The target is Methylated-DNA-[protein]-cysteine S-methyltransferase DNA binding domain-containing protein.

Target sequence: MSPFTAKVIGIIRTIPPGKVMTYGQIASLAGSPRGARQVARILHSMSKKHKLPWHRVISSKGEISLKDDEQKMALQFEGVKVTNWSINLSQFQYHPDKNA

Starting binder sequence: PRRLSRPVRRLKREMRRLARLVARGELDRAARESRRLEPEARRLARSDDPAERAAAEVHKHFQVIFADLVGEGGSRRSRRAFARFIRRKLDEV

This is the structural model for those sequences.
């Protein structure tokens, strides 16, 4: 497992219930700001094996892509408001403490 | 394989029935039956037993997600996804 992949998995595990992060945000925190596509690839290949909360990762536009009912319901179950497949990032985006 | 309390077993059974009603499109009946379960769910939400609280959480979130599903028209696809999701959450209790 590459160091980047390990960091991505670690960051995704920290997303609290009821919060979301974006692919680009995770890529940047993992050390590769242009790696959003690779974050999506890691989620696709690794979520089941590592039991990742993949439903908490969304696009930078605040959208649940492909109208995935399972992702929407999983977020709603955690108290995230979803309107027309979109989530208000200002309310629900998780920002790990950058300087703690 | 945990010994779940009798109230938890009952609420899980009732909520699986609700999921089947939603899948079949019996939305008005599902709404009435969900409301009928509210007093029991509220009691379990205050319990010292984590499984009782978890079962109550599924009922609470059933109502939130169900209201959204009804407001969007209750399509067959959405009803099936909802029923599968709720059954999965009940299995985790």
């Amino acid at each position: 497992m590459s160091p980047f992949t390990a960091k991505v998995i670690g960051i995704i595990r920290t997303i609290p219930p009821g919060k979301v992060m974006t692919y680009g945000q995770i890529a940047s925190l993992a050390g590769s700001p242009r790696g959003a596509r690779q974050v999506a690839r890691i989620l696709h290949s690794m979520s089941k094996k590592h039991k990742l909360p993949w439903h908490r990762v969304i696009s930078s536009k605040g959208e649940i892509s492909l109208k995935d009912d399972e992702q929407k319901m999983a977020l709603q179950f955690e108290g995230v408001k979803v309107t027309n497949w979109s989530i208000n990032l200002s309310q629900f985006q998780y920002h790990p403490d950058k300087n703690a | 394989p945990r010994r779940l309390s009798r109230p938890v077993r009952r609420l899980k059974r009732e909520m699986r029935r609700l999921a089947r009603l939603v899948a079949r499109g019996e939305l008005d009946r599902a709404a009435r039956e969900s409301r009928r379960l509210e007093p029991e769910a509220r009691r379990l939400a205050r319990s010292d037993d984590p499984a009782e609280r978890a079962a109550a959480e599924v009922h609470k979130h059933f109502q939130v997600i169900f209201a959204d599903l009804v407001g969007e028209g209750g399509s067959r696809r959405s009803r099936r996804a909802f029923a599968r999701f709720i059954r999965r959450k009940l299995d985790e209790v």

All structures and outcomes described here are computed predictions, and none has been checked by experiment.

## Variant 1: H61Y/F82W

With H61Y/F82W, the modelled interaction gets weaker than in the starting design, which remains the parent (the best design so far, on which each variant is built). Binder H61, in helix 3, lies against target F77 and hydrogen bonds to its backbone. Tyrosine keeps the contact and reaches target G79, but loses the hydrogen bond. In helix 4, binder W82 meets target M73 as phenylalanine does. Either larger ring could be responsible.

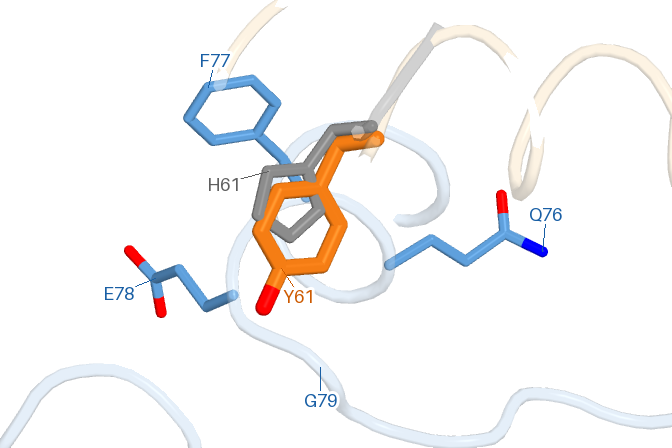
Binder edit H61Y, with the old side chain in gray, the new one in orange, and target Q76, F77, E78 and G79 in blue. Each close-up shows one of several predicted models, with close polar atoms joined by dashes; the description keeps to bonds found in a majority of the models.

## Variant 2: R88Y/K89L

R88Y/K89L makes the design much less likely to bind, by the model. In the parent, binder R88 forms a salt bridge with target E70, and binder K89 rests against target F77. The variant cannot be placed reliably on the target, so its contacts are unknown. Both edits remove a positive charge, and tyrosine cannot replace the salt bridge, but their effects cannot be separated.

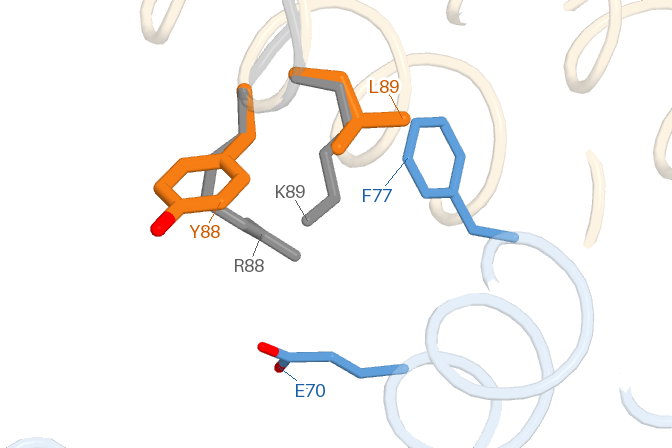
Binder edits R88Y/K89L, laid onto the parent's pose, with target E70 and F77.

## Variant 3: R77K/S78D

The R77K/S78D variant is expected to be a far weaker binder. The parent's R77 pairs with target D69, while its S78 only grazes target D69 and M73. No dependable binding arrangement emerges after the edits. Aspartate would put a negative charge beside the acidic target D69, and lysine has less reach than arginine, so either might disturb this part of the interface.

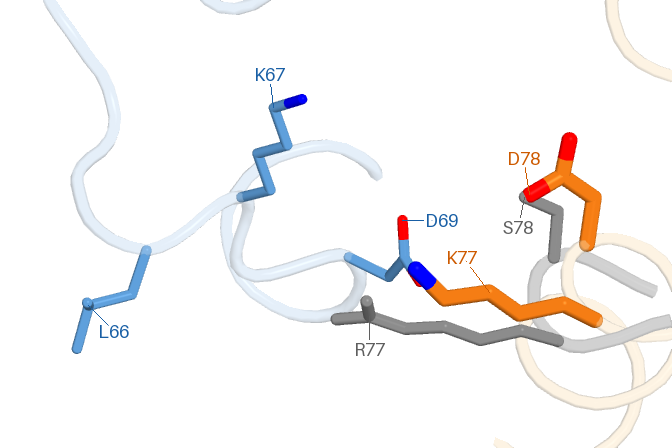
Binder edits R77K/S78D, shown with target L66, K67 and D69.

## Variant 4: S78T/A81V

With S78T/A81V, the modelled interaction gets stronger, and this variant becomes the parent. Where serine hardly reaches the target, binder T78 sits against target D69 and hydrogen bonds to it. Binder A81 touches only target D69, whereas valine also reaches target E70 and M73. Both edits add a little branched bulk, which plausibly fills spare room between helix 4 and the target helix. The credit belongs to the pair, since neither is tested alone.

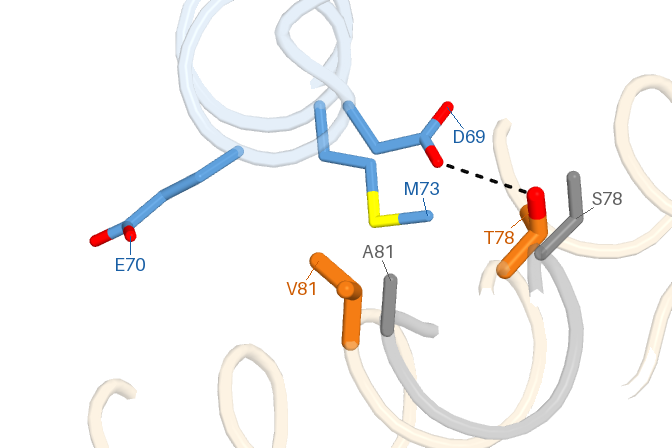
Binder edits S78T/A81V beside target D69, E70 and M73.

## Variant 5: D68E/R88E

D68E/R88E is predicted to be very harmful and is not kept. Binder D68 makes a salt bridge with target K72 and a hydrogen bond with target Q76; the longer glutamate merely brushes that glutamine. At binder position 88, the salt bridge to target E70 gives way to a close approach of negative charges. The disturbance also spreads to target D69, which loses its salt bridge with binder R77 and its packing with binder T78.

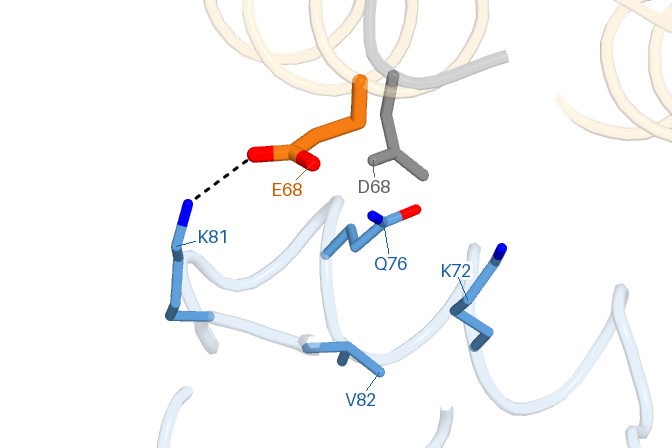
Binder edit D68E, with target K72, Q76, K81 and V82.

## Variant 6: V81W/F85L

After V81W/F85L, the model finds binding much less likely. The parent's V81 covers target D69, E70 and M73, and its F85 lies across the nonpolar patch of target M73, A74 and F77. The variant's placement is too uncertain to assign new contacts. Tryptophan may be too large for the first site, leucine may cover too little of the second, or both.

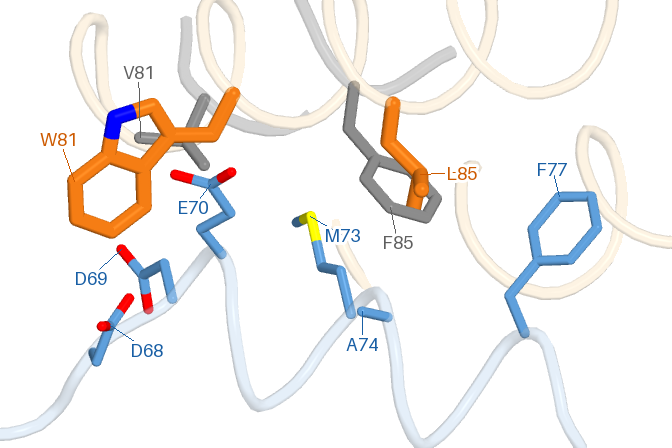
Binder edits V81W/F85L, with target residues including D69, E70, M73, A74 and F77.

## Variant 7: R42E

R42E is predicted to be harmless, though it brings no clear gain and is not carried forward. Binder position 42 is in helix 2, where neither arginine nor glutamate makes a lasting contact with the target. That is probably why even a charge reversal matters so little.

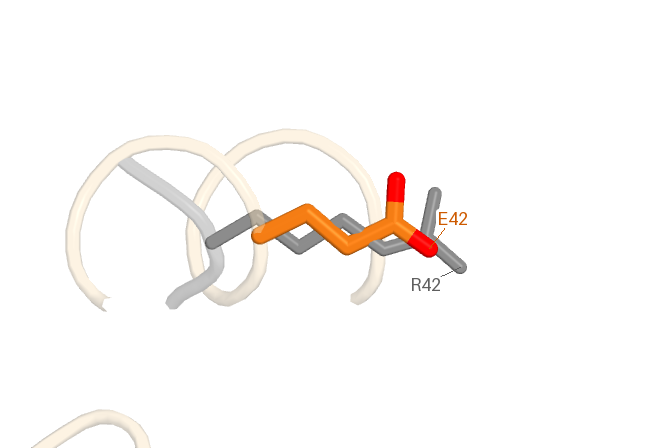
Binder edit R42E, with no target residue near enough to draw.

## Variant 8: F82A/R88K

F82A/R88K gives what is expected to be a weaker binder, so the parent stays. Binder A82 still touches target M73, although alanine has much less nonpolar surface to offer than phenylalanine. Binder K88 scarcely reaches target E70, so retaining the charge does not retain the salt bridge. Binder I65 also loses contact with target F77. Any of these changes could contribute.

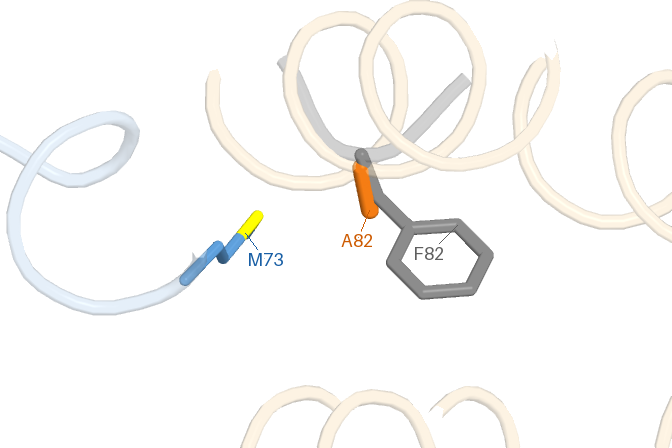
Binder edit F82A next to target M73.

## Variant 9: H61A

H61A is predicted to be helpful, and it joins S78T/A81V in the new parent. Binder A61 stays against target F77 but gives up histidine's hydrogen bond to the backbone there, and binder I65 no longer touches that residue. These contacts do not explain the gain. One possibility is that a small, helix-favoring side chain lets helix 3 settle more comfortably, which could be worth more than the hydrogen bond.

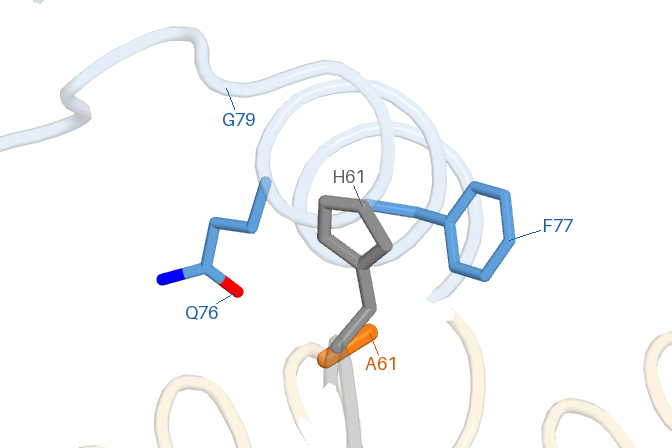
Binder edit H61A, with target Q76, F77 and G79.

## Variant 10: I65M/K89L

With I65M/K89L, the modelled interaction gets much weaker. The edited residues keep their partners: binder M65 meets target M73 and Q76, and binder L89 meets target F77. The losses appear elsewhere, as binder V58 parts from target F77 and binder V81 from target M73. This suggests a shift in how the helices sit on the target, which either edit could cause.

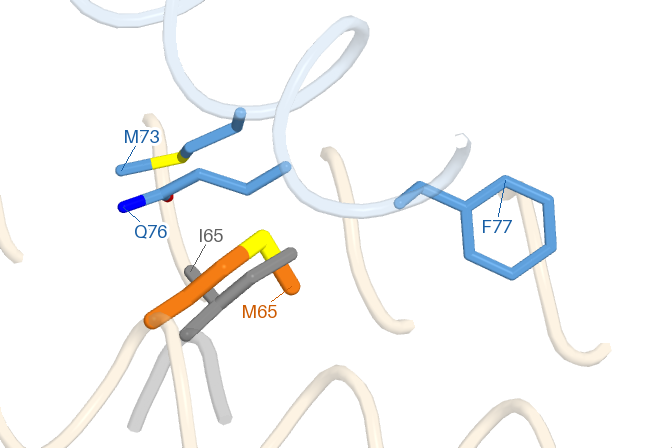
Binder edit I65M, with target M73, Q76 and F77.

## Variant 11: K89F

K89F alone leaves the design far less likely to bind, by the model. Binder K89 lies against target F77, and although two aromatic rings can pair well, the variant has no reliable placement. Lysine offers a flexible hydrocarbon stem with a charged tip that can stay in water. A rigid ring may not fit the same space, or the charge itself may matter.

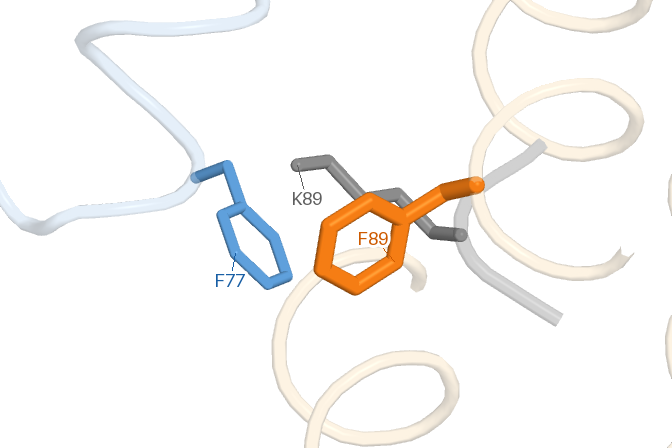
Binder edit K89F, shown with target F77.

## Variant 12: T78W

The single edit T78W is predicted to be very harmful. Like threonine, binder W78 hydrogen bonds to target D69, and it adds a contact with target M73, so the contacts alone do not account for the result. The bulky indole may be hard to accommodate where a small side chain already reaches the target.

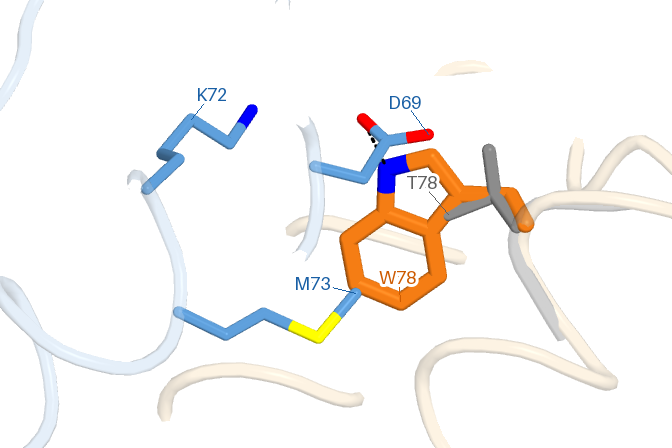
Binder edit T78W, with target D69, K72 and M73.

## Variant 13: V81Y

With V81Y, the design is expected to be a much weaker binder. Binder V81 touches target D69, E70 and M73, but tyrosine keeps only the contact with D69. The larger residue thus covers less of the target helix. The position seems to suit a compact side chain, a reading that also fits the paired variants containing A81V and V81W.

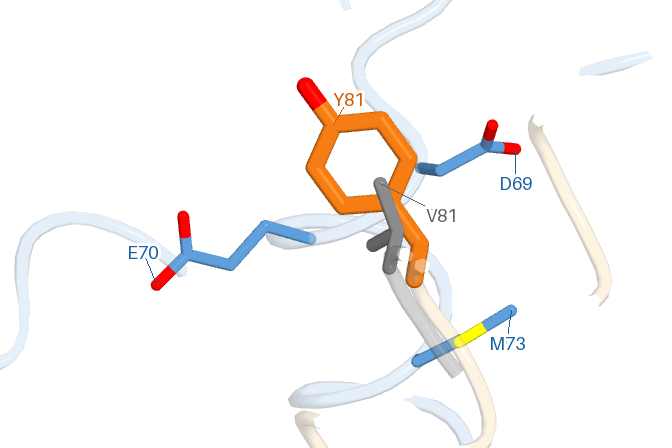
Binder edit V81Y beside target D69, E70 and M73.

## Variant 14: D68L

D68L sharply lowers the modelled likelihood of binding. Leucine resembles aspartate in shape, but can form neither the salt bridge to target K72 nor the hydrogen bond to target Q76. The model offers no trustworthy complex to inspect. Because this edit is made alone, it is good evidence that the carboxylate of binder D68 matters.

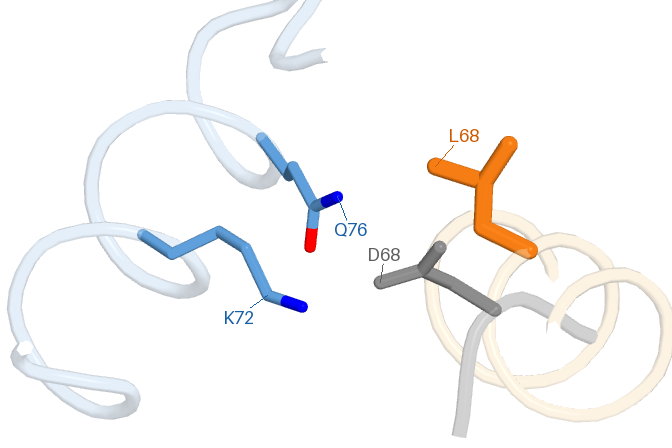
Binder edit D68L, shown with target K72 and Q76.

## Variant 15: R77E/K89E

R77E/K89E greatly weakens the modelled interaction. Binder R77's salt bridge with target D69 disappears, and the glutamate replacing it makes no consistent target contact, as might be expected of one acid near another. Binder E89 still rests on target F77. The lost salt bridge is the visible change, but the second charge reversal may also have a cost.

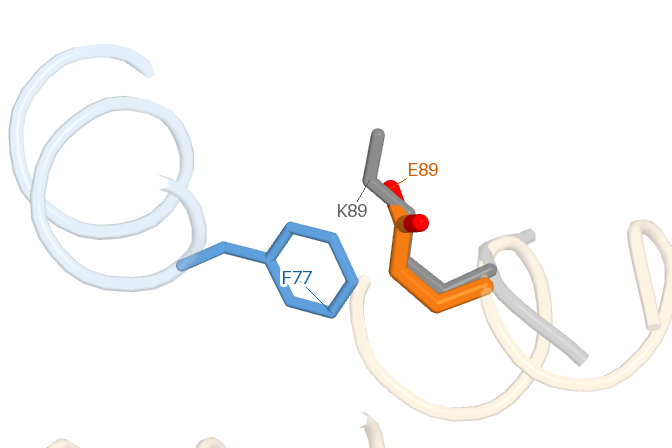
Binder edit K89E next to target F77.

## Variant 16: L4N

With L4N, the modelled interaction is essentially unchanged, and the parent keeps its leucine. Binder position 4 lies in a loop, and neither side chain holds a contact with the target. Exchanging a nonpolar residue for a polar one here appears to have little bearing on the interface.

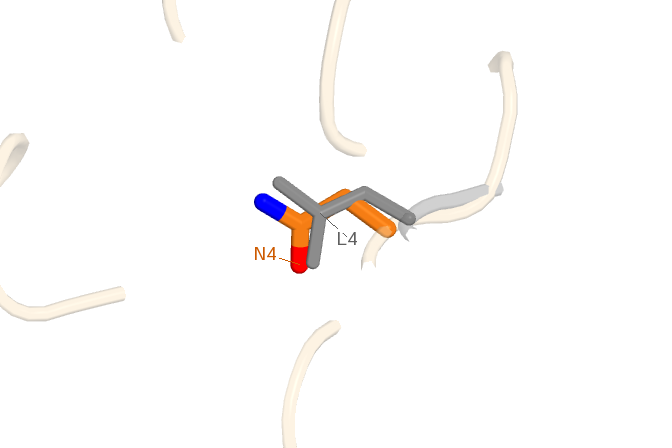
Binder edit L4N, with no target residue close enough to show.

## Variant 17: V58M/K89A

The V58M/K89A variant is expected to bind far more weakly than the parent. Methionine at binder position 58, in helix 3, keeps valine's contact with target F77, and binder I65 regains its own. Binder A89, however, no longer reaches that residue. Losing the long lysine is a plausible cause, although V58M may share the responsibility.

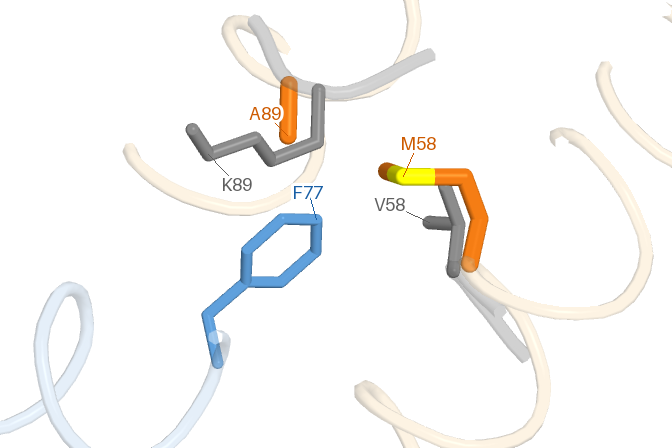
Binder edits V58M/K89A, with target F77.

## Variant 18: V58N/D68E

V58N/D68E is predicted to be harmful. Binder E68 keeps the hydrogen bond to target Q76 but loses the salt bridge to target K72. Binder N58 still touches target F77, now placing a polar side chain by a nonpolar one. Binder F62 and I65 also come into contact with target F77, apparently without making up the difference.

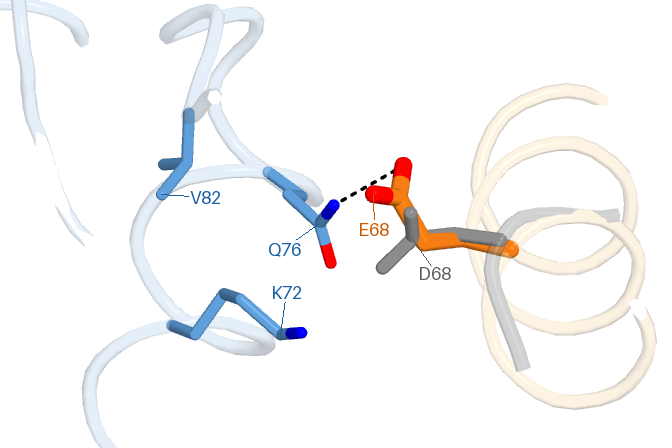
Binder edit D68E, with target K72, Q76 and V82.

## Variant 19: A61S/D68E

With A61S/D68E, binding is much less likely according to the model, and the parent stands. Binder S61 keeps alanine's contact with target F77 and adds a hydrogen bond to its backbone. Binder E68 leaves target K72 and Q76 for a salt bridge with target K81. Every variant containing D68E loses the bridge to target K72 and fares worse, which suggests that glutamate is too long here, though each also carries another edit.

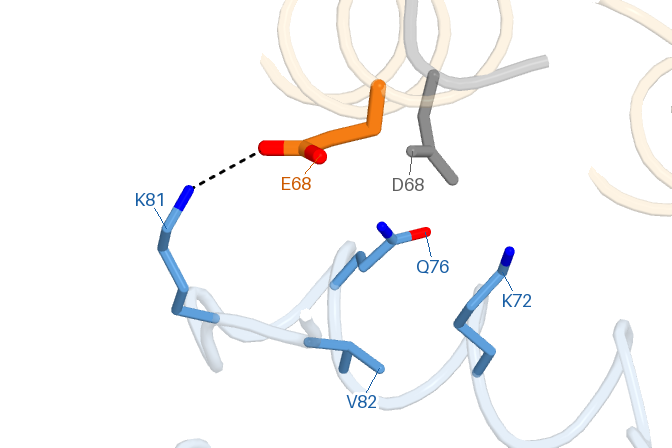
Binder edit D68E, shown with target K72, Q76, K81 and V82.

## The final design and what the target favors

The best design overall carries H61A/S78T/A81V and is expected to be a much stronger binder than the starting design. The model is confident about its interface.

Final binder sequence: PRRLSRPVRRLKREMRRLARLVARGELDRAARESRRLEPEARRLARSDDPAERAAAEVHKAFQVIFADLVGEGGSRRTRRVFARFIRRKLDEV

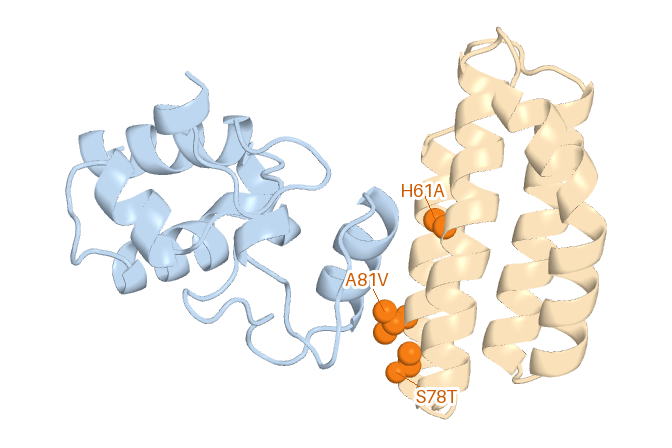
The whole final complex, with the target in pale blue, the binder in pale orange, and side chains that differ from the start as orange spheres.

The predictions favor a binder whose helices 3 and 4 fit closely around the nonpolar side chains of target M73 and F77. Binder V58, A61, F85 and K89 surround target F77, while binder I65, V81, F82 and F85 cover target M73. Alanine is preferred to histidine at binder position 61, even at the cost of a hydrogen bond. Lysine is favored at binder position 89: every variant replacing it does much worse, although only K89F tests this alone.

Around that patch, the predictions favor polar partners of matching charge and reach. Binder D68 engages target K72 and Q76, and binder E72 also pairs with target K72, despite lying near the like-charged target D69. Binder R77 and T78 hold target D69. Target E70 pairs with binder R84 in the final model, taking an arginine partner as it does with binder R88 at the start. Binder E72 and R84 are never edited, so their importance is untested.

The model therefore favors a short acid at binder position 68, arginines facing the target's acids, and compact side chains at binder positions 61, 78 and 81, namely alanine, threonine and valine. It disfavors large aromatics at binder positions 78, 81 and 89 and, on the less direct evidence of paired edits, new acids facing target D69 or E70.